The target is nucleoid-associated protein DCP62_06685, from Bacillota.

Target sequence: MNIQQLMKQAQSMQSDMEKIERELNEKQTTVKNQGLAITMNGKHELVSVAIDPSLLTPENKEIIEDLMLLSINQATKAIQDERADKLGALTKGLNLPGFM

Starting minibinder: MSEEERMIIKAFALLFQIEKALREGADPREIERLISSLRSTLREMERSGNPDAEEAAREAREELREILREAA

Modelled complex:
Amino acid sequence: MNIQQLMKQAQSMQSDMEKIERELNEKQTTVKNQGLAITMNGKHELVSVAIDPSLLTPENKEIIEDLMLLSINQATKAIQDERADKLGALTKGLNLPGFM
Amino acid sequence: MSEEERMIIKAFALLFQIEKALREGADPREIERLISSLRSTLREMERSGNPDAEEAAREAREELREILREAA
Repeated sequence: MNIQQLMKQAQSMQSDMEKIERELNEKQTTVKNQGLAITMNGKHELVSVAIDPSLLTPENKEIIEDLMLLSINQATKAIQDERADKLGALTKGLNLPGFM
Repeated sequence: MSEEERMIIKAFALLFQIEKALREGADPREIERLISSLRSTLREMERSGNPDAEEAAREAREELREILREAA
């Protein structure tokens, strides 16, 4: 067994994980529901909200509130799932806590 | 890849994460979590009965001491 080769492999994997984490953090995800669009980045920060002007009536208050909850929760889950997929594939089940 | 090789790679990856976290001034609780995970992995390597895993565990413990000493 070549411990030095395994150490190099660990170093390369750590470097790749850091690159992917930076890319994931910067990536923007847009969710659209019935004239509402929200964009969230990989740090779970909202970047923009766009509401079709046709929705902006007093009668649609509850619809807009419901679409906001749905869209934010959908974006949050999509980002969490992508992070798990990309970092999980790279580590191949080593269960590294620093990137979860 | 063998179980022993997997443990060795994990141990060194955790070492690199700890070094980076200390260099960047990460949250002390996160650093403690990383150190705890490393120590658990090293104990598995020492109990494996595999001479290469035991040697790698000694090497990783020495490196951890160096990293913590430089951070002080």

All structures and binding effects described here are computed predictions, not laboratory measurements.

## Trial 1: Serine to valine

Would S37V tighten or loosen the grip on the target?

Prediction: Neither, likely. On binder helix 2, serine and valine both rest against target P97, so a greasier side chain seems to add little here. The starting design remains the current lead.

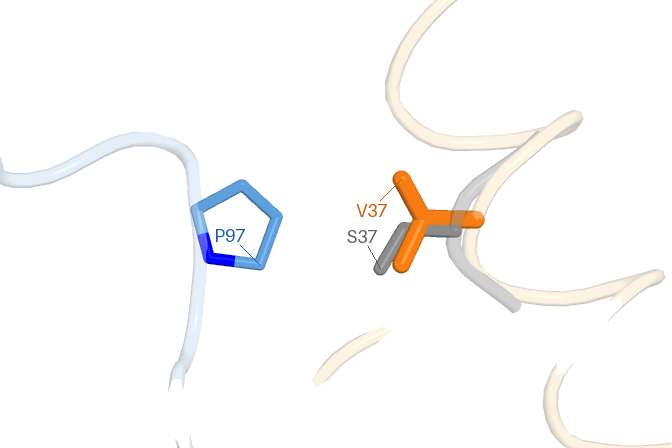
S37V beside target P97, with the old side chain gray, the new one orange and the target blue. Each close-up shows one of several predicted models, with close polar atoms joined by dashes; the text counts only contacts that most of the models share.

## Trial 2: Smaller side chains

Could I9V/I18T/M45A give the binder a tighter hold?

Prediction: No, the hold stays similar. On helix 1, the binder's V9 keeps isoleucine's contacts with target L6 and A10 but lets go of Q9. Binder positions 18 and 45 make no lasting target contact either way. The swaps are dropped.

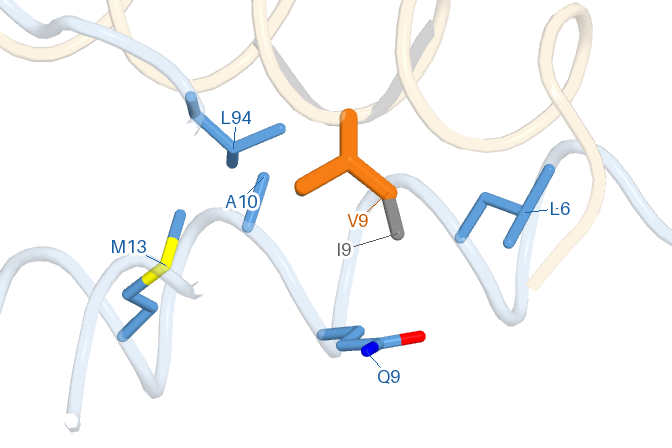
I9V with target L6, Q9 and A10.

## Trial 3: A ring at position 13

True or false: A13F would cost the binder some of its binding.

Prediction: False; it gains binding. Midway along binder helix 1, alanine touches only target L96, whereas phenylalanine reaches the target's helical M13, Q14 and M17 and its loop residue F99. Filling this largely hydrophobic space probably outweighs losing binder K10's hydrogen bond to the target L94 backbone. A13F joins the current lead.

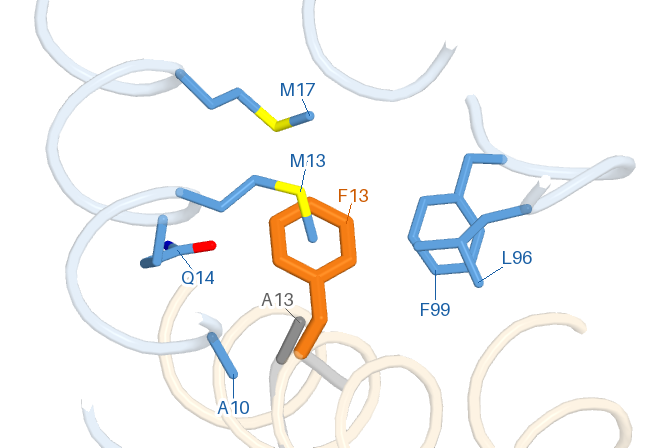
A13F with target M13, Q14, M17, L96 and F99.

## Trial 4: Two trims and a charge reversal

Would I9V/F13L/E30R hurt the binder's grip?

Prediction: No, it would improve it. Binder L13 holds on to target M13, Q14 and M17 and trades F99 for L96, while binder K10 regains its backbone hydrogen bond. The binder's V9 keeps target L6 and A10, and its R30, on helix 2, grazes target M100. Leucine may fit more easily than a rigid ring, but no swap is isolated here. All three enter the current lead.

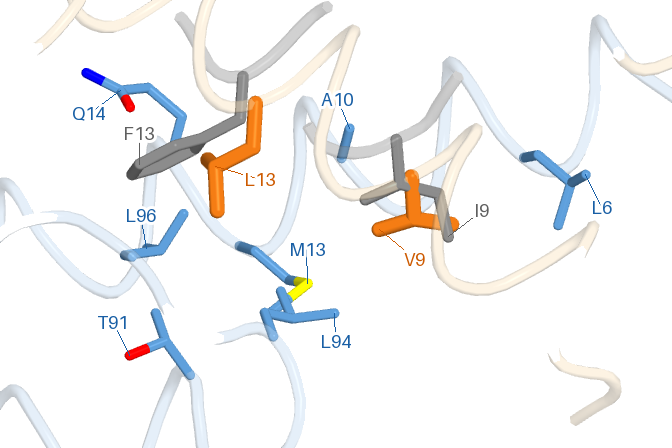
F13L and I9V with target L6, A10, M13, Q14 and L96.

## Trial 5: Positions 7, 17 and 37

What is the best estimate: does M7L/Q17R/S37V strengthen, weaken or preserve binding?

Prediction: Strengthens, by this estimate. Binder Q17, on helix 1, only brushes the target. The longer, positive arginine forms a salt bridge with target E21, hydrogen-bonds to target Q14 and the M100 backbone, and lies against target M17 and M100, despite the like charge of target R83 nearby.

Binder L7 has no stable target contact and V37 still meets target P97, so arginine is the likeliest contributor, though it is not tested alone. The current lead takes all three swaps.

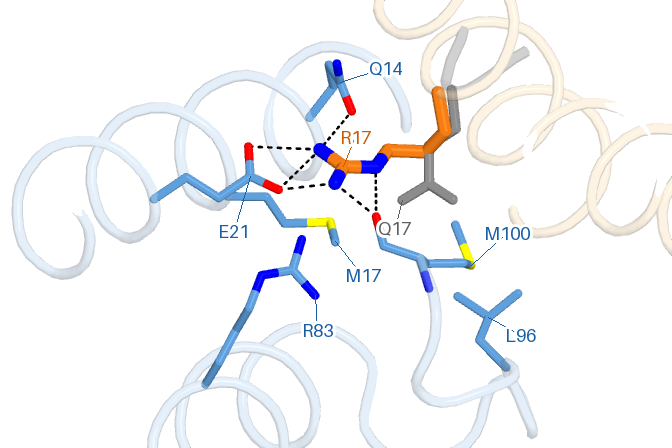
Q17R with target Q14, M17, E21, R83 and M100.

## Trial 6: Positions 1, 14 and 16

Does M1E/L14A/F16P impair binding?

Prediction: Yes, severely. Binder F16 covers target A10, Q11 and Q14, of which proline keeps only Q14. Lacking a backbone NH, proline may also distort helix 1. Binder position 14 exchanges target L96 and M100 for F99, and position 1 loses a faint touch on target Q9. The current lead stands.

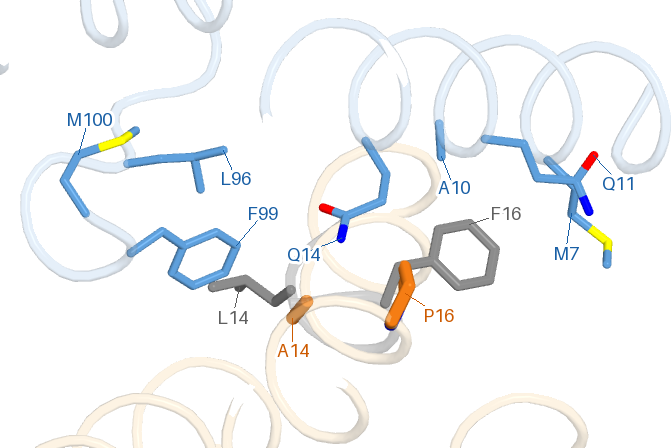
F16P and L14A with target A10, Q11, Q14, L96, F99 and M100.

## Trial 7: Three charged positions

Would R6E/K10Y/E59L tighten or loosen the grip?

Prediction: Loosen it. On binder helix 1, Y10 still leans on target L96 but lacks lysine's hydrogen bond to the target N95 backbone, and E6 loses arginine's light contact with the same loop. Binder position 59 skims target I3 either way. Contacts with target M100 also fall away, suggesting a less secure hold on the target's C-terminal tail. None of the swaps is kept.

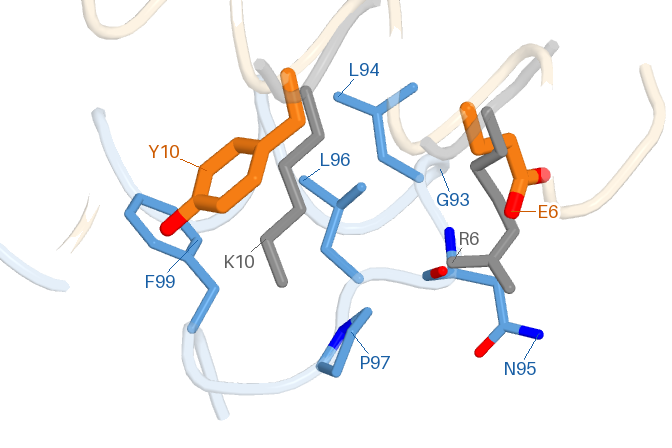
K10Y and R6E with target G93, L94, N95 and L96.

## Trial 8: Arginine to alanine

Could R47A give the binder a tighter hold?

Prediction: No, the hold stays much the same. Neither side chain at this helix 2 position engages the target, which probably explains the indifference. The current lead keeps R47.

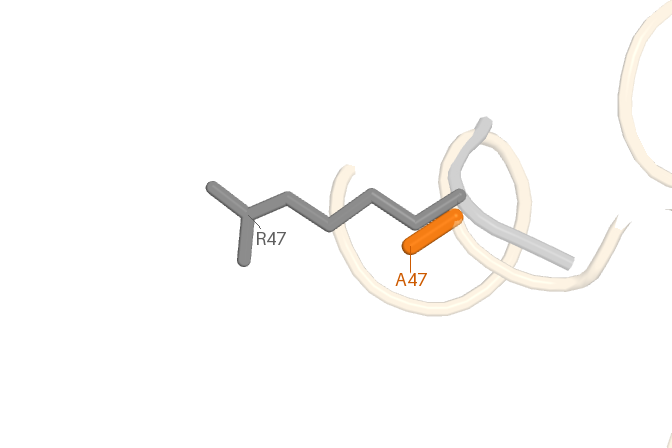
R47A, with no target residue near enough to draw.

## Trial 9: Positions 13, 16 and 62

True or false: L13A/F16A/E62R would cost the binder some binding.

Prediction: True, a great deal is lost. Binder L13 and F16 together cover the target helix from A10 to M17, while binder E62 makes no regular contact. The variant cannot be placed reliably on the target, so its contacts are unknown. Removing two large hydrophobic side chains plausibly hollows out the interface. The current lead is unchanged.

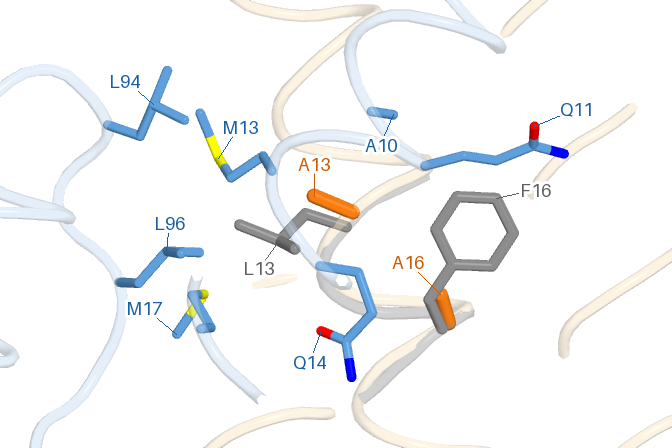
L13A and F16A with target A10, Q11, M13, Q14 and M17.

## Trial 10: Along helix 1

Would E4D/F12I/R17M hurt the binder's grip?

Prediction: Yes, it would weaken binding sharply. Methionine at binder position 17 touches target M17 and F99, but cannot supply arginine's salt bridge and loses its hydrogen bonds. Binder I12 keeps target M7 while trading I3 for A10, and binder position 4 still just grazes target M1. The missing polar links are a likely cause, though the lost ring may matter too. The variant is set aside.

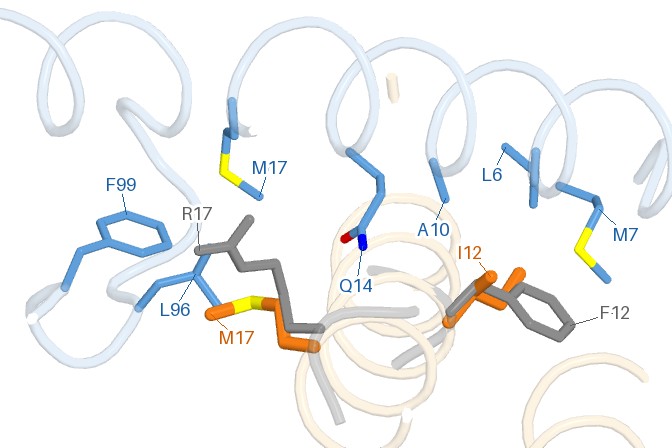
R17M and F12I with target M7, A10, Q14, M17 and F99.

## Trial 11: Two lysines and a leucine

At a best estimate, does K10D/K20A/L34M strengthen, weaken or preserve binding?

Prediction: Weakens, by this estimate. Binder D10 retains lysine's contacts with target N95 and L96, so the cost may lie elsewhere. Binder A20 gives up lysine's salt bridge to target E21, and M34 on helix 2 loses leucine's packing against target F99 and M100. The current lead stays.

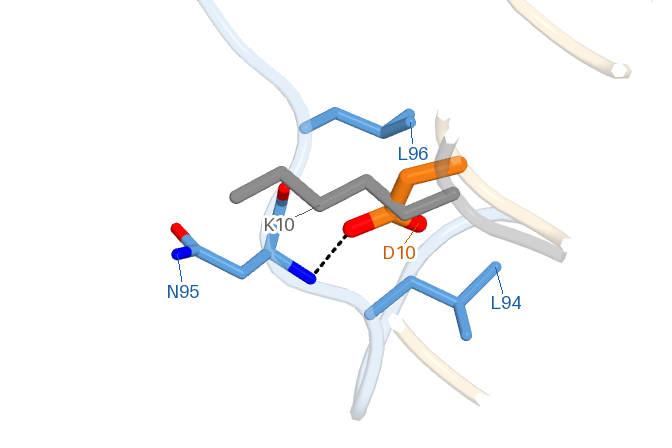
K10D with target L94, N95 and L96.

## Trial 12: Positions 4, 13 and 45

Does E4P/L13F/M45A impair binding?

Prediction: Yes, binding is impaired. Binder F13 keeps target M13, Q14 and M17 but exchanges M100 for T91 and L96. Binder P4 loses a slight contact with target M1, and binder position 45 remains out of contact. The result fits a preference for leucine at 13, but the contacts alone do not explain it. These swaps are left behind.

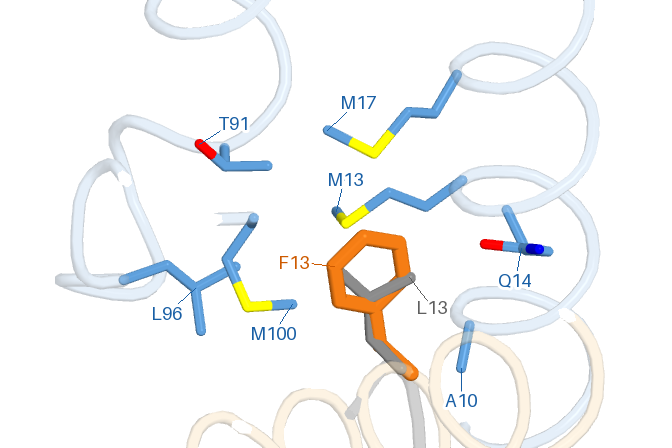
L13F with target M13, Q14, M17, T91, L96 and M100.

## Trial 13: Positions 13, 17 and 55

Would L13V/R17L/E55R tighten or loosen the grip?

Prediction: Loosen it, by a lot. The binder's shorter V13 reaches only target A10 and M13. Its L17 touches target M17 with none of arginine's polar bonds, and R55 on helix 3 loses glutamate's contact with target I3. Thinner packing and the missing salt bridge probably add up. The current lead holds.

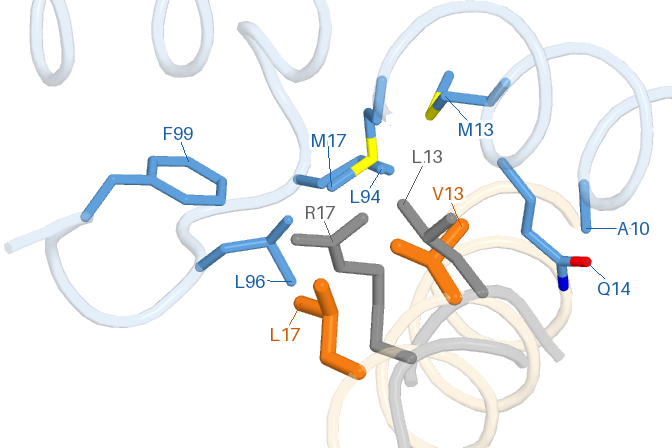
L13V and R17L with target A10, M13, Q14 and M17.

## Trial 14: Three hydrophobic replacements

Could E5F/K10L/L34V give the binder a tighter hold?

Prediction: No, a far looser hold. In the current lead, E5 sits against target M1 and L6, K10 bonds to the target N95 backbone, and L34 supports target F99 and M100. No trustworthy bound arrangement emerges for the variant, so its contacts cannot single out a cause. Disturbing both ends of the target at once may be too much. Nothing carries forward.

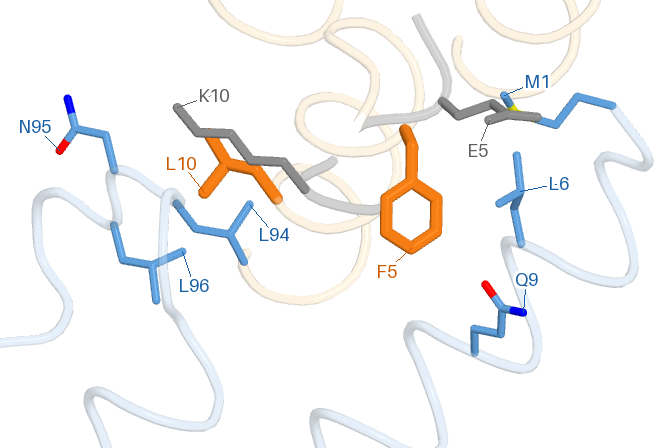
E5F and K10L with target M1, L6, N95 and L96.

## Trial 15: Alanine to valine

True or false: A56V would cost the binder some binding.

Prediction: False; binding is retained. On binder helix 3, valine meets target I3 just as alanine does, while binder E55 loses its I3 contact. The extra bulk seems tolerated without benefit, and the current lead keeps A56.

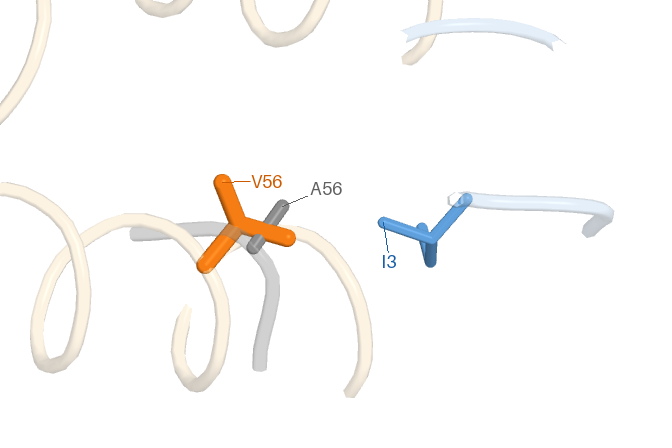
A56V beside target I3.

## Trial 16: Positions 2, 10 and 13

Would S2A/K10L/L13A hurt the binder's grip?

Prediction: Yes, it would weaken binding greatly. The binder shifts on the target. Its L10, whose side chain cannot hydrogen-bond, leaves target N95 and L96 for M13 and T91. Binder A13 falls short of target M17 and M100, and binder A2 loses a glancing contact with target M1. Losing both central bulk and a tether to the tail may explain the shift. The swaps are discarded.

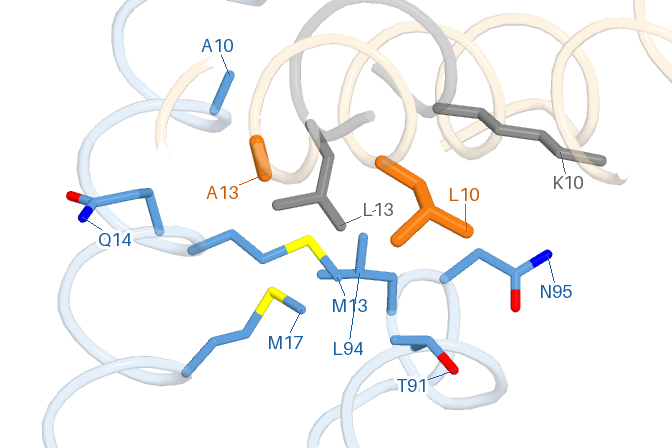
L13A and K10L with target A10, M13, Q14, M17, T91 and N95.

## What this target wants

The best design comes from trial 5. It carries M7L/I9V/A13L/Q17R/E30R/S37V and is predicted to bind far better than the start, with a confidently modelled interface.

Final sequence: MSEEERLIVKAFLLLFRIEKALREGADPRRIERLISVLRSTLREMERSGNPDAEEAAREAREELREILREAA

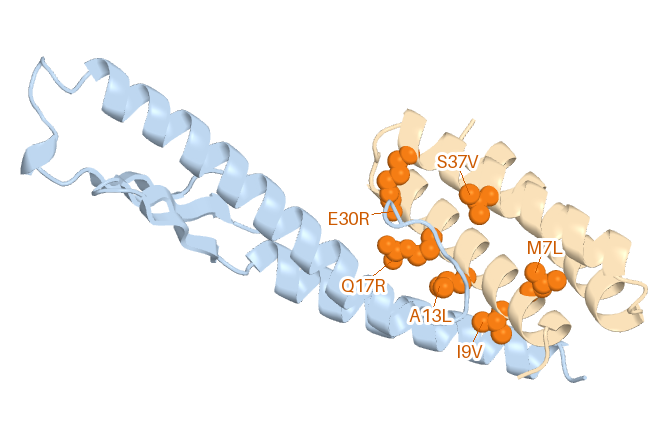
The final complex, with the target pale blue, the binder pale orange and side chains that differ from the start as orange spheres.

The predictions favor a hydrophobic face on binder helix 1. Position 13 wants enough bulk to reach target M13, Q14 and M17: phenylalanine beats alanine in a direct comparison, and leucine appears better still. Binder F12 and F16 cover the target's N-terminal helix, while binder L14 and L34 cradle its tail.

Around that core, they favor long, positive side chains: binder R17 and K20 facing target E21, and binder K10 and R30 hydrogen-bonding to the tail's backbone. Most of these preferences are inferred from combined swaps. Binder positions 37, 47 and 56 tolerate the single swaps tried.

The predictions argue against small residues at binder positions 13 and 16, proline within helix 1, and hydrophobic replacements for binder K10 or R17.